The target is a DUF5655 domain-containing protein from Actinomycetes.

Target sequence: MANAHWEEFTDGLDEDDLAKIWAFRSFCRKLPDVEERIHSADVTYARKRSFTSAYIKSHYLEIGIELQRAVTNPKPRTSFSTSKKVTMHRYSLRQLEDFDDSIQDLIIEAAETVGPGTR

Starting minibinder sequence: MKRYNFILRLAGDFQMTLAGFIEMLRQELLEDREEGETPLTDAQIEAIIAYYRAEYKKAYGEDLQ

Computed backbone of the complex, before any changes:
């Protein structure tokens, strides 16, 4: 069954962009204890705290991954502190194959370390 | 200017500090030029950041920290 926000979010996406965001969604939905938040412009996943999101920009899948460390490999397009303990890492994926095990492992780490919250 | 409204929601969802919000918005502004378009000046960038900070306060009832 289609989520009404999912239909709005995917409206107008070409098939390559849809495949990229669908791969992100399909992976994240399998994580334990996650809440999916689909909006007209992004998809975000949270446990007690949000830990990853994605949106489509100029045919890139833009993924944000929050971690309690600064990651250099795989190298993010940019990173910056979002809170006292947490750094946001942005990855820009042009091709579906760029959503690989290394990116997926970072999302798992984010769900386990940032997702439970700090309290 | 509604193009960056999604950043307001991400700022709330990720509990961004003011510094984090500014950095994300600045990155989007610098990367969002159209072909042949004159780059935004520093003053224009700062004005847009101030606008979205005020929009955050209107949406969430509190200022970014």
């Amino acid at each position: 069954m289609a989520n009404a926000h999912w239909e709005e979010f995917t409206d107008g996406l070409d098939e390559d962009d849809l495949a990229k965001i669908w791969a992100f969604r399909s992976f994240c939905r399998k994580l334990p204890d996650v809440e999916e938040r689909i909006h007209s412009a992004d998809v975000t996943y949270a446990r007690k705290r949000s830990f990853t999101s994605a949106y489509i920009k100029s045919h890139y899948l833009e993924i944000g991954i929050e971690l309690q460390r600064a990651v250099t490999n795989p190298k993010p397009r940019t990173s910056f502190s979002t809170s006292k303990k947490v750094t946001m890492h942005r990855y820009s994926l042009r091709q579906l194959e760029d959503f690989d095990d290394s990116i997926q492992d970072l999302i798992i780490e984010a769900a386990e370390t940032v997702g439970p919250g700090t309290r | 200017m509604k193009r960056y409204n999604f950043i307001l929601r991400l700022a709330g969802d990720f509990q961004m500090t003011l510094a984090g919000f500014i950095e994300m918005l600045r990155q989007e502004l610098l990367e969002d030029r159209e072909e042949g378009e004159t780059p935004l000046t520093d003053a224009q960038i700062e004005a847009i950041i101030a606008y979205y900070r005020a929009e955050y306060k209107k949406a969430y009832g509190e200022d970014l920290q």

All structures and mutation effects here are computed predictions, not measurements.

The first candidate carries Leu30Glu, Glu35Asp and Lys57Arg, and is expected to enhance affinity greatly. The starting binder cannot be placed reliably on the target, whereas this one can. The contacts do not explain why: Asp35, on the binder's second helix, only grazes target Ser58, and the other two new residues make no lasting contact. This candidate becomes the template, the design on which further mutations are made.

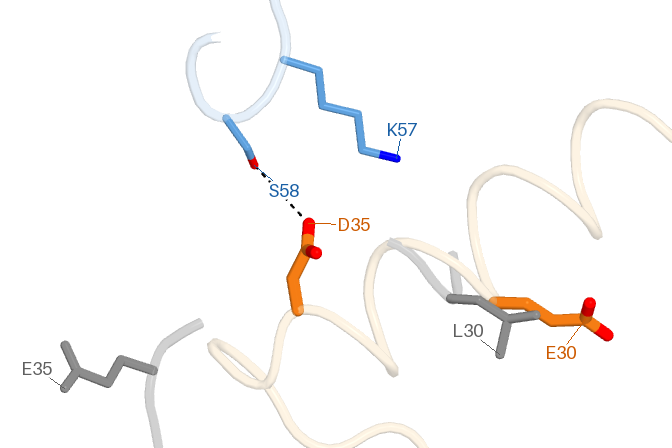
Glu35Asp and Leu30Glu with target Lys57 and Ser58, the old binder overlaid on the new pose; old side chains are gray, new ones orange and target residues blue. Dashes in these pictures mark polar contacts in a single prediction; the discussion ignores those that don't recur across predictions.

Combining Asp13His, Phe14Lys, Met16Glu and Gly20Ser is expected to reduce affinity sharply, and no reliable binding mode remains. In the template's first helix, Asp13 forms a salt bridge with target Arg37, while Phe14 nestles among target Thr44, Ser50, Phe51, Thr52, Ser53, Glu66 and Met88. In the following loop, Met16 rests on target Phe80 and Thr82. Putting charges in place of two hydrophobic side chains is a plausible cause, although the four mutations cannot be separated.

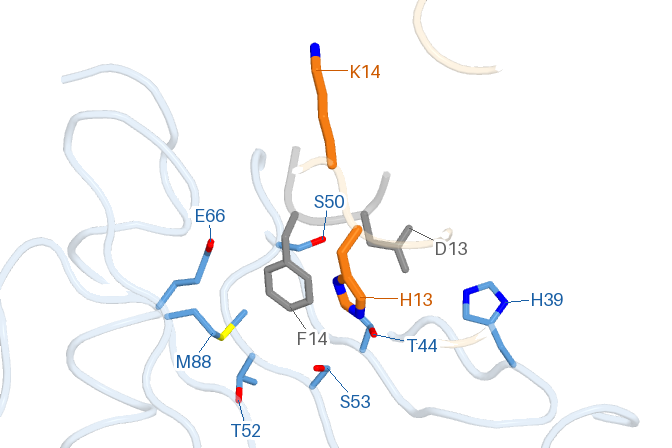
Phe14Lys and Asp13His overlaid on the template's pose, with target His39, Thr44, Ser50, Thr52, Ser53, Glu66 and Met88.

Asp13Glu alone leaves predicted affinity about the same. The longer acid keeps the salt bridge to target Arg37, still hydrogen bonds to target Ser50, and no longer sits near the like charge of target Asp42. However, binder Met16 loses its packing on target Phe80, which may offset any benefit. The template keeps Asp13.

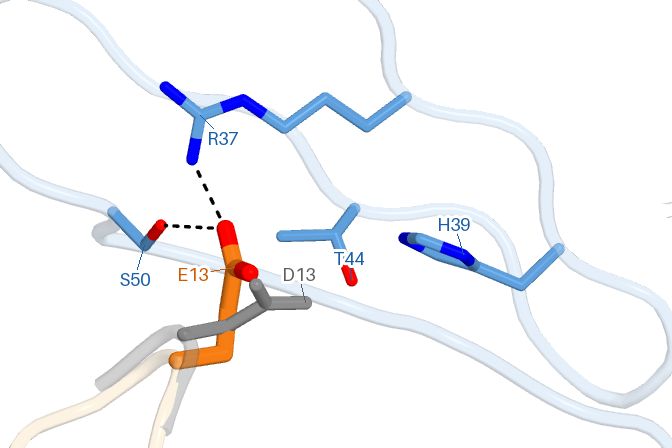
Asp13Glu beside target Arg37, His39, Thr44 and Ser50.

With Asp13Ser, Phe14Lys, Met16Leu and Glu28Tyr, expected affinity falls steeply, and the binder has no dependable placement. These mutations remove the Phe14 ring and two acids: Asp13, which pairs with target Arg37, and Glu28 on the second helix, which bridges target Lys57 and Arg90 and hydrogen bonds to target Tyr55. Both candidates containing Phe14Lys lose their pose, making it a suspect, but both also alter positions 13 and 16.

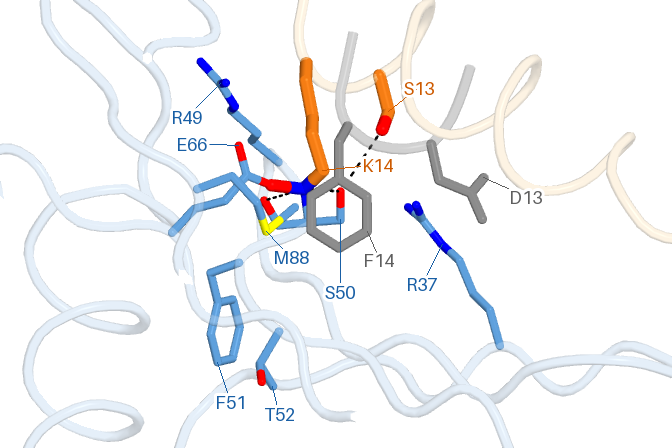
Phe14Lys and Asp13Ser with target Arg37, Arg49, Ser50, Phe51, Thr52, Glu66 and Met88.

The next candidate, Phe14Leu with Glu28Trp and Glu31Tyr, is expected to reduce affinity. Of the phenylalanine's packing partners, the smaller leucine retains only target Ser50 and Glu66. The new rings at binder positions 28 and 31 do lie against the target, but they give up the glutamates' salt bridges to its basic patch of Lys57, Arg77 and Arg90. Binder Glu34 and Asp35 pick up bridges to that patch, apparently without making up the difference.

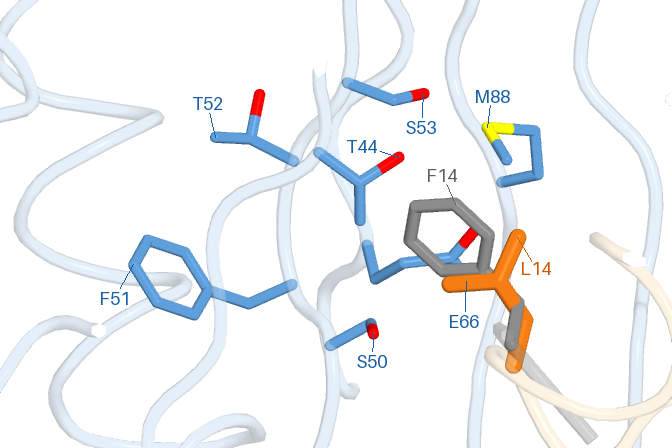
Phe14Leu among target Thr44, Ser50, Phe51, Thr52, Ser53, Glu66 and Met88.

Asp32Tyr, made on its own, lowers predicted affinity. This second-helix aspartate forms a salt bridge with target Lys57, which the tyrosine merely brushes. Since nothing else is mutated, this is more direct evidence that a negative charge suits this spot better than aromatic bulk.

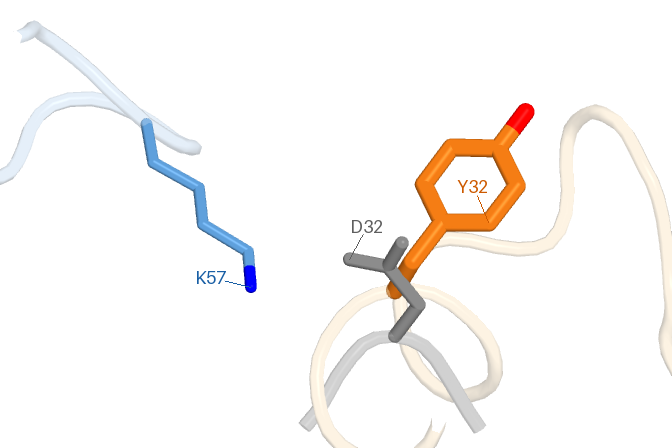
Asp32Tyr next to target Lys57.

Met24Phe, also a single mutation on the second helix, is expected to enhance affinity. The methionine leans on target Phe80, while the phenylalanine reaches both Phe80 and Arg90. A rigid, flat ring probably fits well between an aromatic neighbor and an arginine. Elsewhere, binder Gln27 gains a hydrogen bond to the backbone of target Ser79, and binder Asp35 gains a salt bridge to target Arg77. Phe24 joins the template.

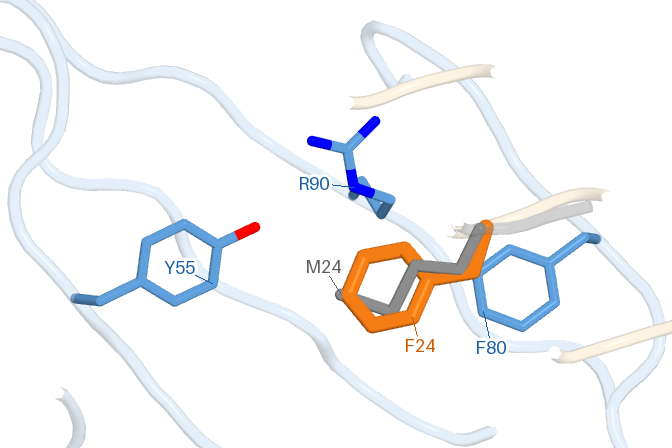
Met24Phe with target Tyr55, Phe80 and Arg90.

Together, Lys2Pro, Asn5Asp, Ile7Val and Asp13Glu raise expected affinity. Only position 13 touches the target, where glutamate keeps the bridge to Arg37, adds packing on Thr44 and Ser50, and avoids the close approach to Asp42. Yet Asp13Glu alone is neutral in the earlier template, so the gain could depend on Phe24 or on indirect effects of the mutations near the binder's N-terminus. All four are carried forward.

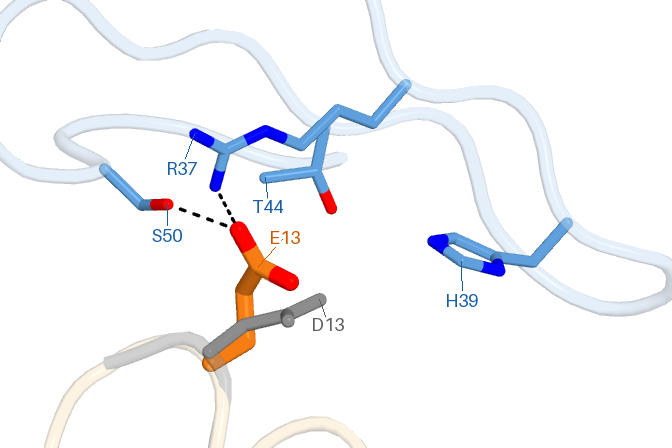
Asp13Glu with target Arg37, His39, Thr44 and Ser50.

A candidate with Arg9Val, Glu13Gln, Phe14Tyr and Gln27Phe is expected to reduce affinity severely, and cannot be positioned with confidence. In the template, Arg9 bridges target Asp42 and hydrogen bonds to target His39, while Gln27 hydrogen bonds to target Thr78, Ser79 and Arg90. Valine and phenylalanine side chains can do none of this. Binder position 13 also loses its charge, and position 14 gains a hydroxyl in a closely surrounded site. Any of these could contribute.

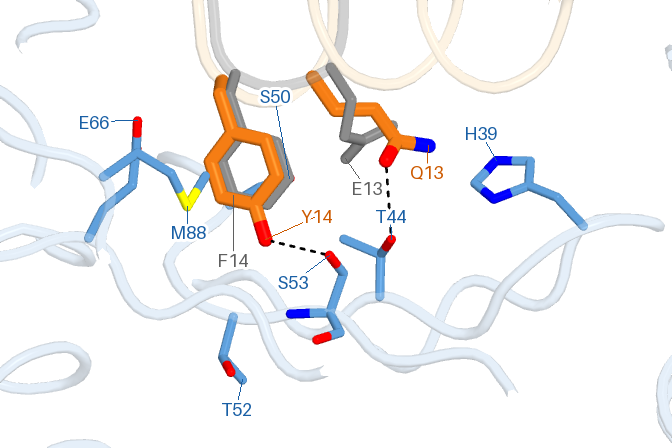
Phe14Tyr and Glu13Gln with target His39, Thr44, Ser50, Thr52, Ser53, Glu66 and Met88.

For Arg9Asn, Gln15Asp and Glu28Phe, the prediction is a large loss of affinity. The short Asn9 no longer holds target His39 or Asp42. Phe28 still lies against target Tyr55, but without the hydrogen bond or the bridges to target Lys57 and Arg90. Binder position 15 only skims the surface either way, so the lost polar interactions on the two helices are the likelier explanation.

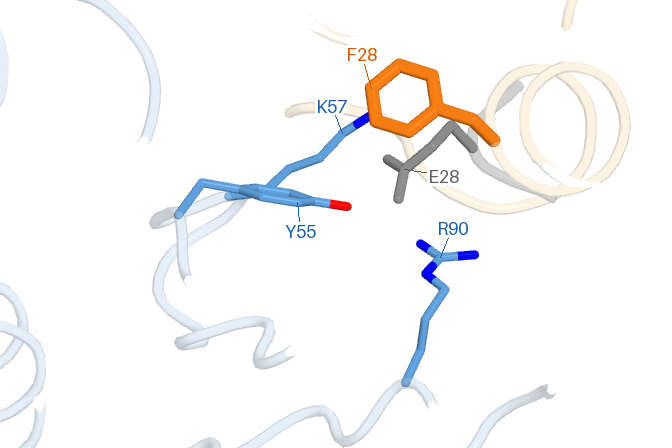
Glu28Phe beside target Tyr55, Lys57 and Arg90.

Arg9Lys, Leu10Val, Glu31Asp and Asp35Glu are jointly expected to reduce affinity by a wide margin. Each preserves the side chain's class, which suggests that reach and shape matter too. Binder Lys9 and Val10 hardly reach target Asp42, and lose their respective contacts with target His39 and Tyr55. Binder Asp31 keeps its salt bridges but stops packing on target Arg77, and Glu35 finds no stable partner here. The template is unchanged.

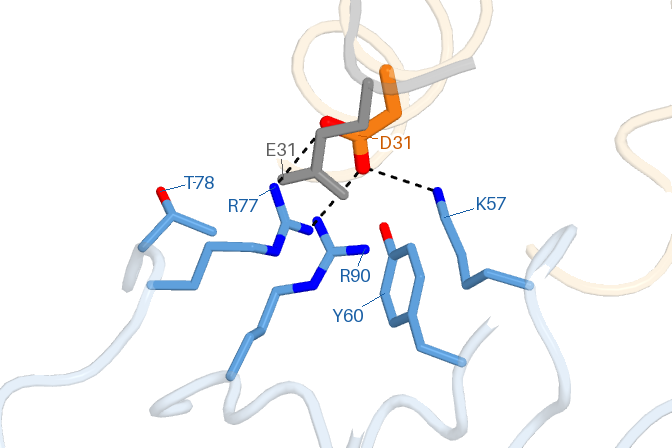
Glu31Asp with target Lys57, Tyr60, Arg77, Thr78 and Arg90.

Asp35Glu, this time with Pro39Asn, Ala59Thr and Glu62Asp, is expected to enhance affinity. Binder Asp35 hydrogen bonds to target Tyr60 and bridges target Arg77. The longer Glu35 packs on that tyrosine and bridges both Arg77 and Arg94 of the target. Nearby, binder Glu31 trades its bridge to target Lys57 for a hydrogen bond to target Thr78. The other three new residues make no persistent target contact, but Glu35 is not tested alone, and the previous candidate shows that its contacts depend on context. All four enter the template.

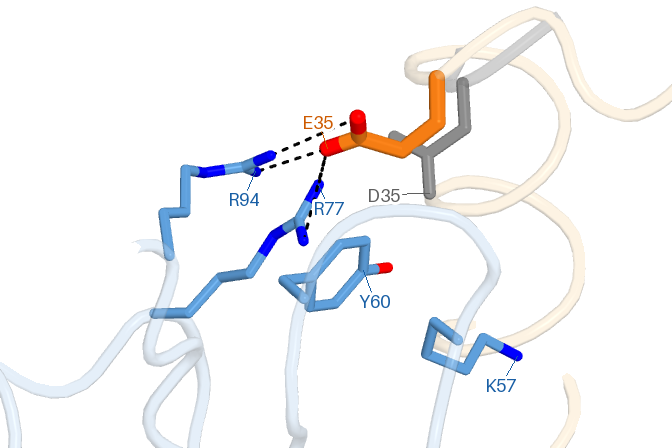
Asp35Glu near target Lys57, Tyr60, Arg77 and Arg94.

Introducing Leu10Asn, Met16Gly, Glu23Met and Glu35Tyr causes a steep drop in predicted affinity, with no trustworthy pose. The template's Leu10 covers target Asp42 and Tyr55, its Met16 and Glu23 both touch target Phe80, and its Glu35 pairs with target arginines. Stripping hydrophobic packing while removing that charge probably weakens several parts of the interface at once.

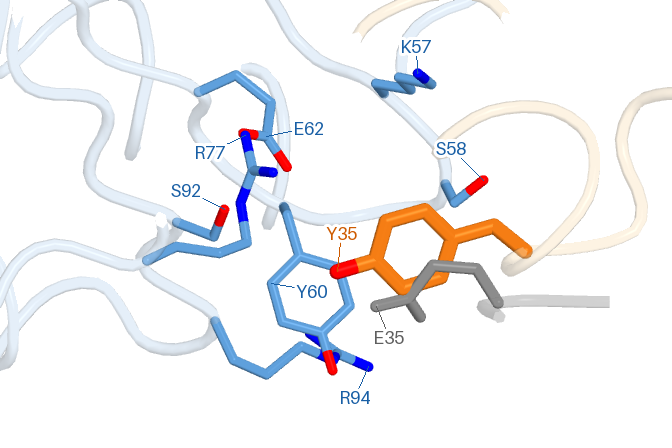
Glu35Tyr with target Lys57, Ser58, Tyr60, Glu62, Arg77, Ser92 and Arg94.

The set Glu13Ser, Glu23Lys, Glu35Asp and Arg57Lys is expected to reduce affinity. Ser13 keeps a backbone hydrogen bond to target Ser50 but cannot form the salt bridge with target Arg37, and Asp35 holds target Arg77 but no longer reaches Arg94. Binder Lys23 packs on target Phe80 as the glutamate does, and binder position 57 stays out of contact. The missing salt bridges therefore seem the most likely cause.

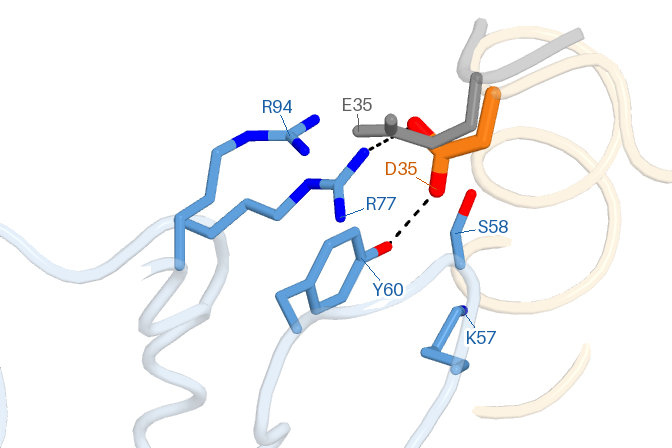
Glu35Asp with target Lys57, Ser58, Tyr60, Arg77 and Arg94.

With Arg9Thr, Gly20Ile, Glu31Trp and Glu35Asp, modelled affinity declines. Ile20 adds packing on target Phe80 and Thr82, and Trp31 lies over target Arg77 and Thr78. Against that, binder positions 9, 31 and 35 all lose their salt bridges, and the backbone hydrogen bond between binder Thr17 and target Thr82 disappears. The added bulk does not seem to compensate, and the template stays.

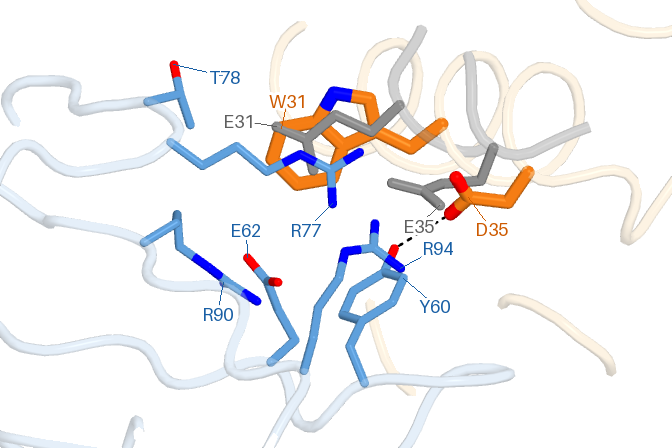
Glu31Trp and Glu35Asp with target Tyr60, Glu62, Arg77, Thr78, Arg90 and Arg94.

Met16Tyr by itself is expected to reduce affinity strongly. The tyrosine packs on target Phe80 and Thr82, just as methionine does, but binder Thr17 loses its backbone bond to target Thr82 and binder Phe24 comes away from target Tyr55. The stiff ring may displace a loop that flexible methionine allows to sit flush. A mutation can thus keep its own partners and still disturb those of other residues.

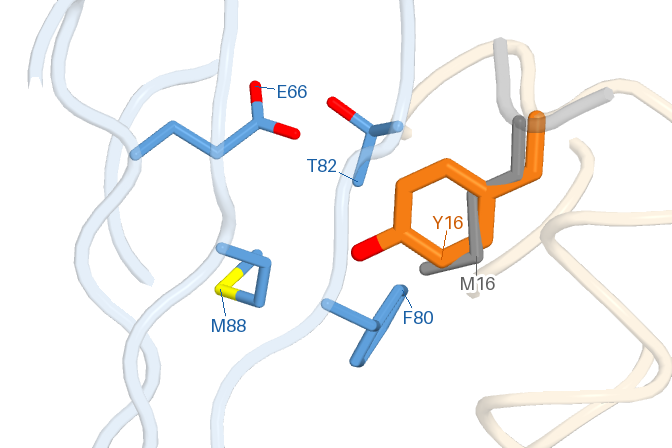
Met16Tyr beside target Glu66, Phe80, Thr82 and Met88.

The best design overall is the template produced by Asp35Glu, Pro39Asn, Ala59Thr and Glu62Asp. It has a confidently predicted interface and far higher expected affinity than the start. In all, it carries Lys2Pro, Asn5Asp, Ile7Val, Asp13Glu, Met24Phe, Leu30Glu, Pro39Asn, Lys57Arg, Ala59Thr and Glu62Asp, with position 35 back at its original glutamate.

Final sequence: MPRYDFVLRLAGEFQMTLAGFIEFLRQELEEDREEGETNLTDAQIEAIIAYYRAEYRKTYGDDLQ

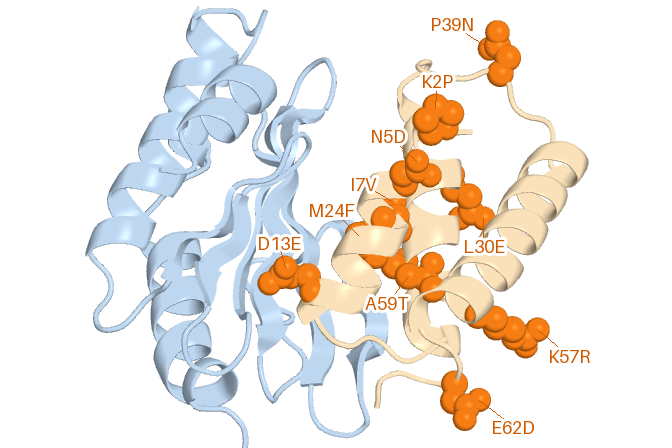
The final complex, with the target pale blue, the binder pale orange and the side chains that differ from the start as orange spheres.

On the binder's first helix, the predictions favor phenylalanine at 14 for the site around target Phe51 and Met88, with Phe6 and Leu10 covering target Tyr55. They also favor long charged side chains there: Arg9 for target His39 and Asp42, and Glu13 for target Arg37, although aspartate makes that bridge too. In the loop, they prefer flexible Met16, with the Thr17 backbone bonded to target Thr82.

On the second helix, they favor Phe24 against target Tyr55, Phe80 and Arg90, and a hydrogen-bonding Gln27 by target Thr78 and Ser79. Beyond these, the acids Glu28, Glu31, Asp32, Glu34 and Glu35 complement the target's Lys57, Arg77, Arg90 and Arg94.

The predictions disfavor replacing interface acids with aromatics, putting a charge or a smaller side chain at 14, shortening the residues at 9 and 10, and placing tyrosine at 16. Single mutations support the preferences at binder positions 16, 24 and 32, while the others are inferred from combined mutations and modelled contacts.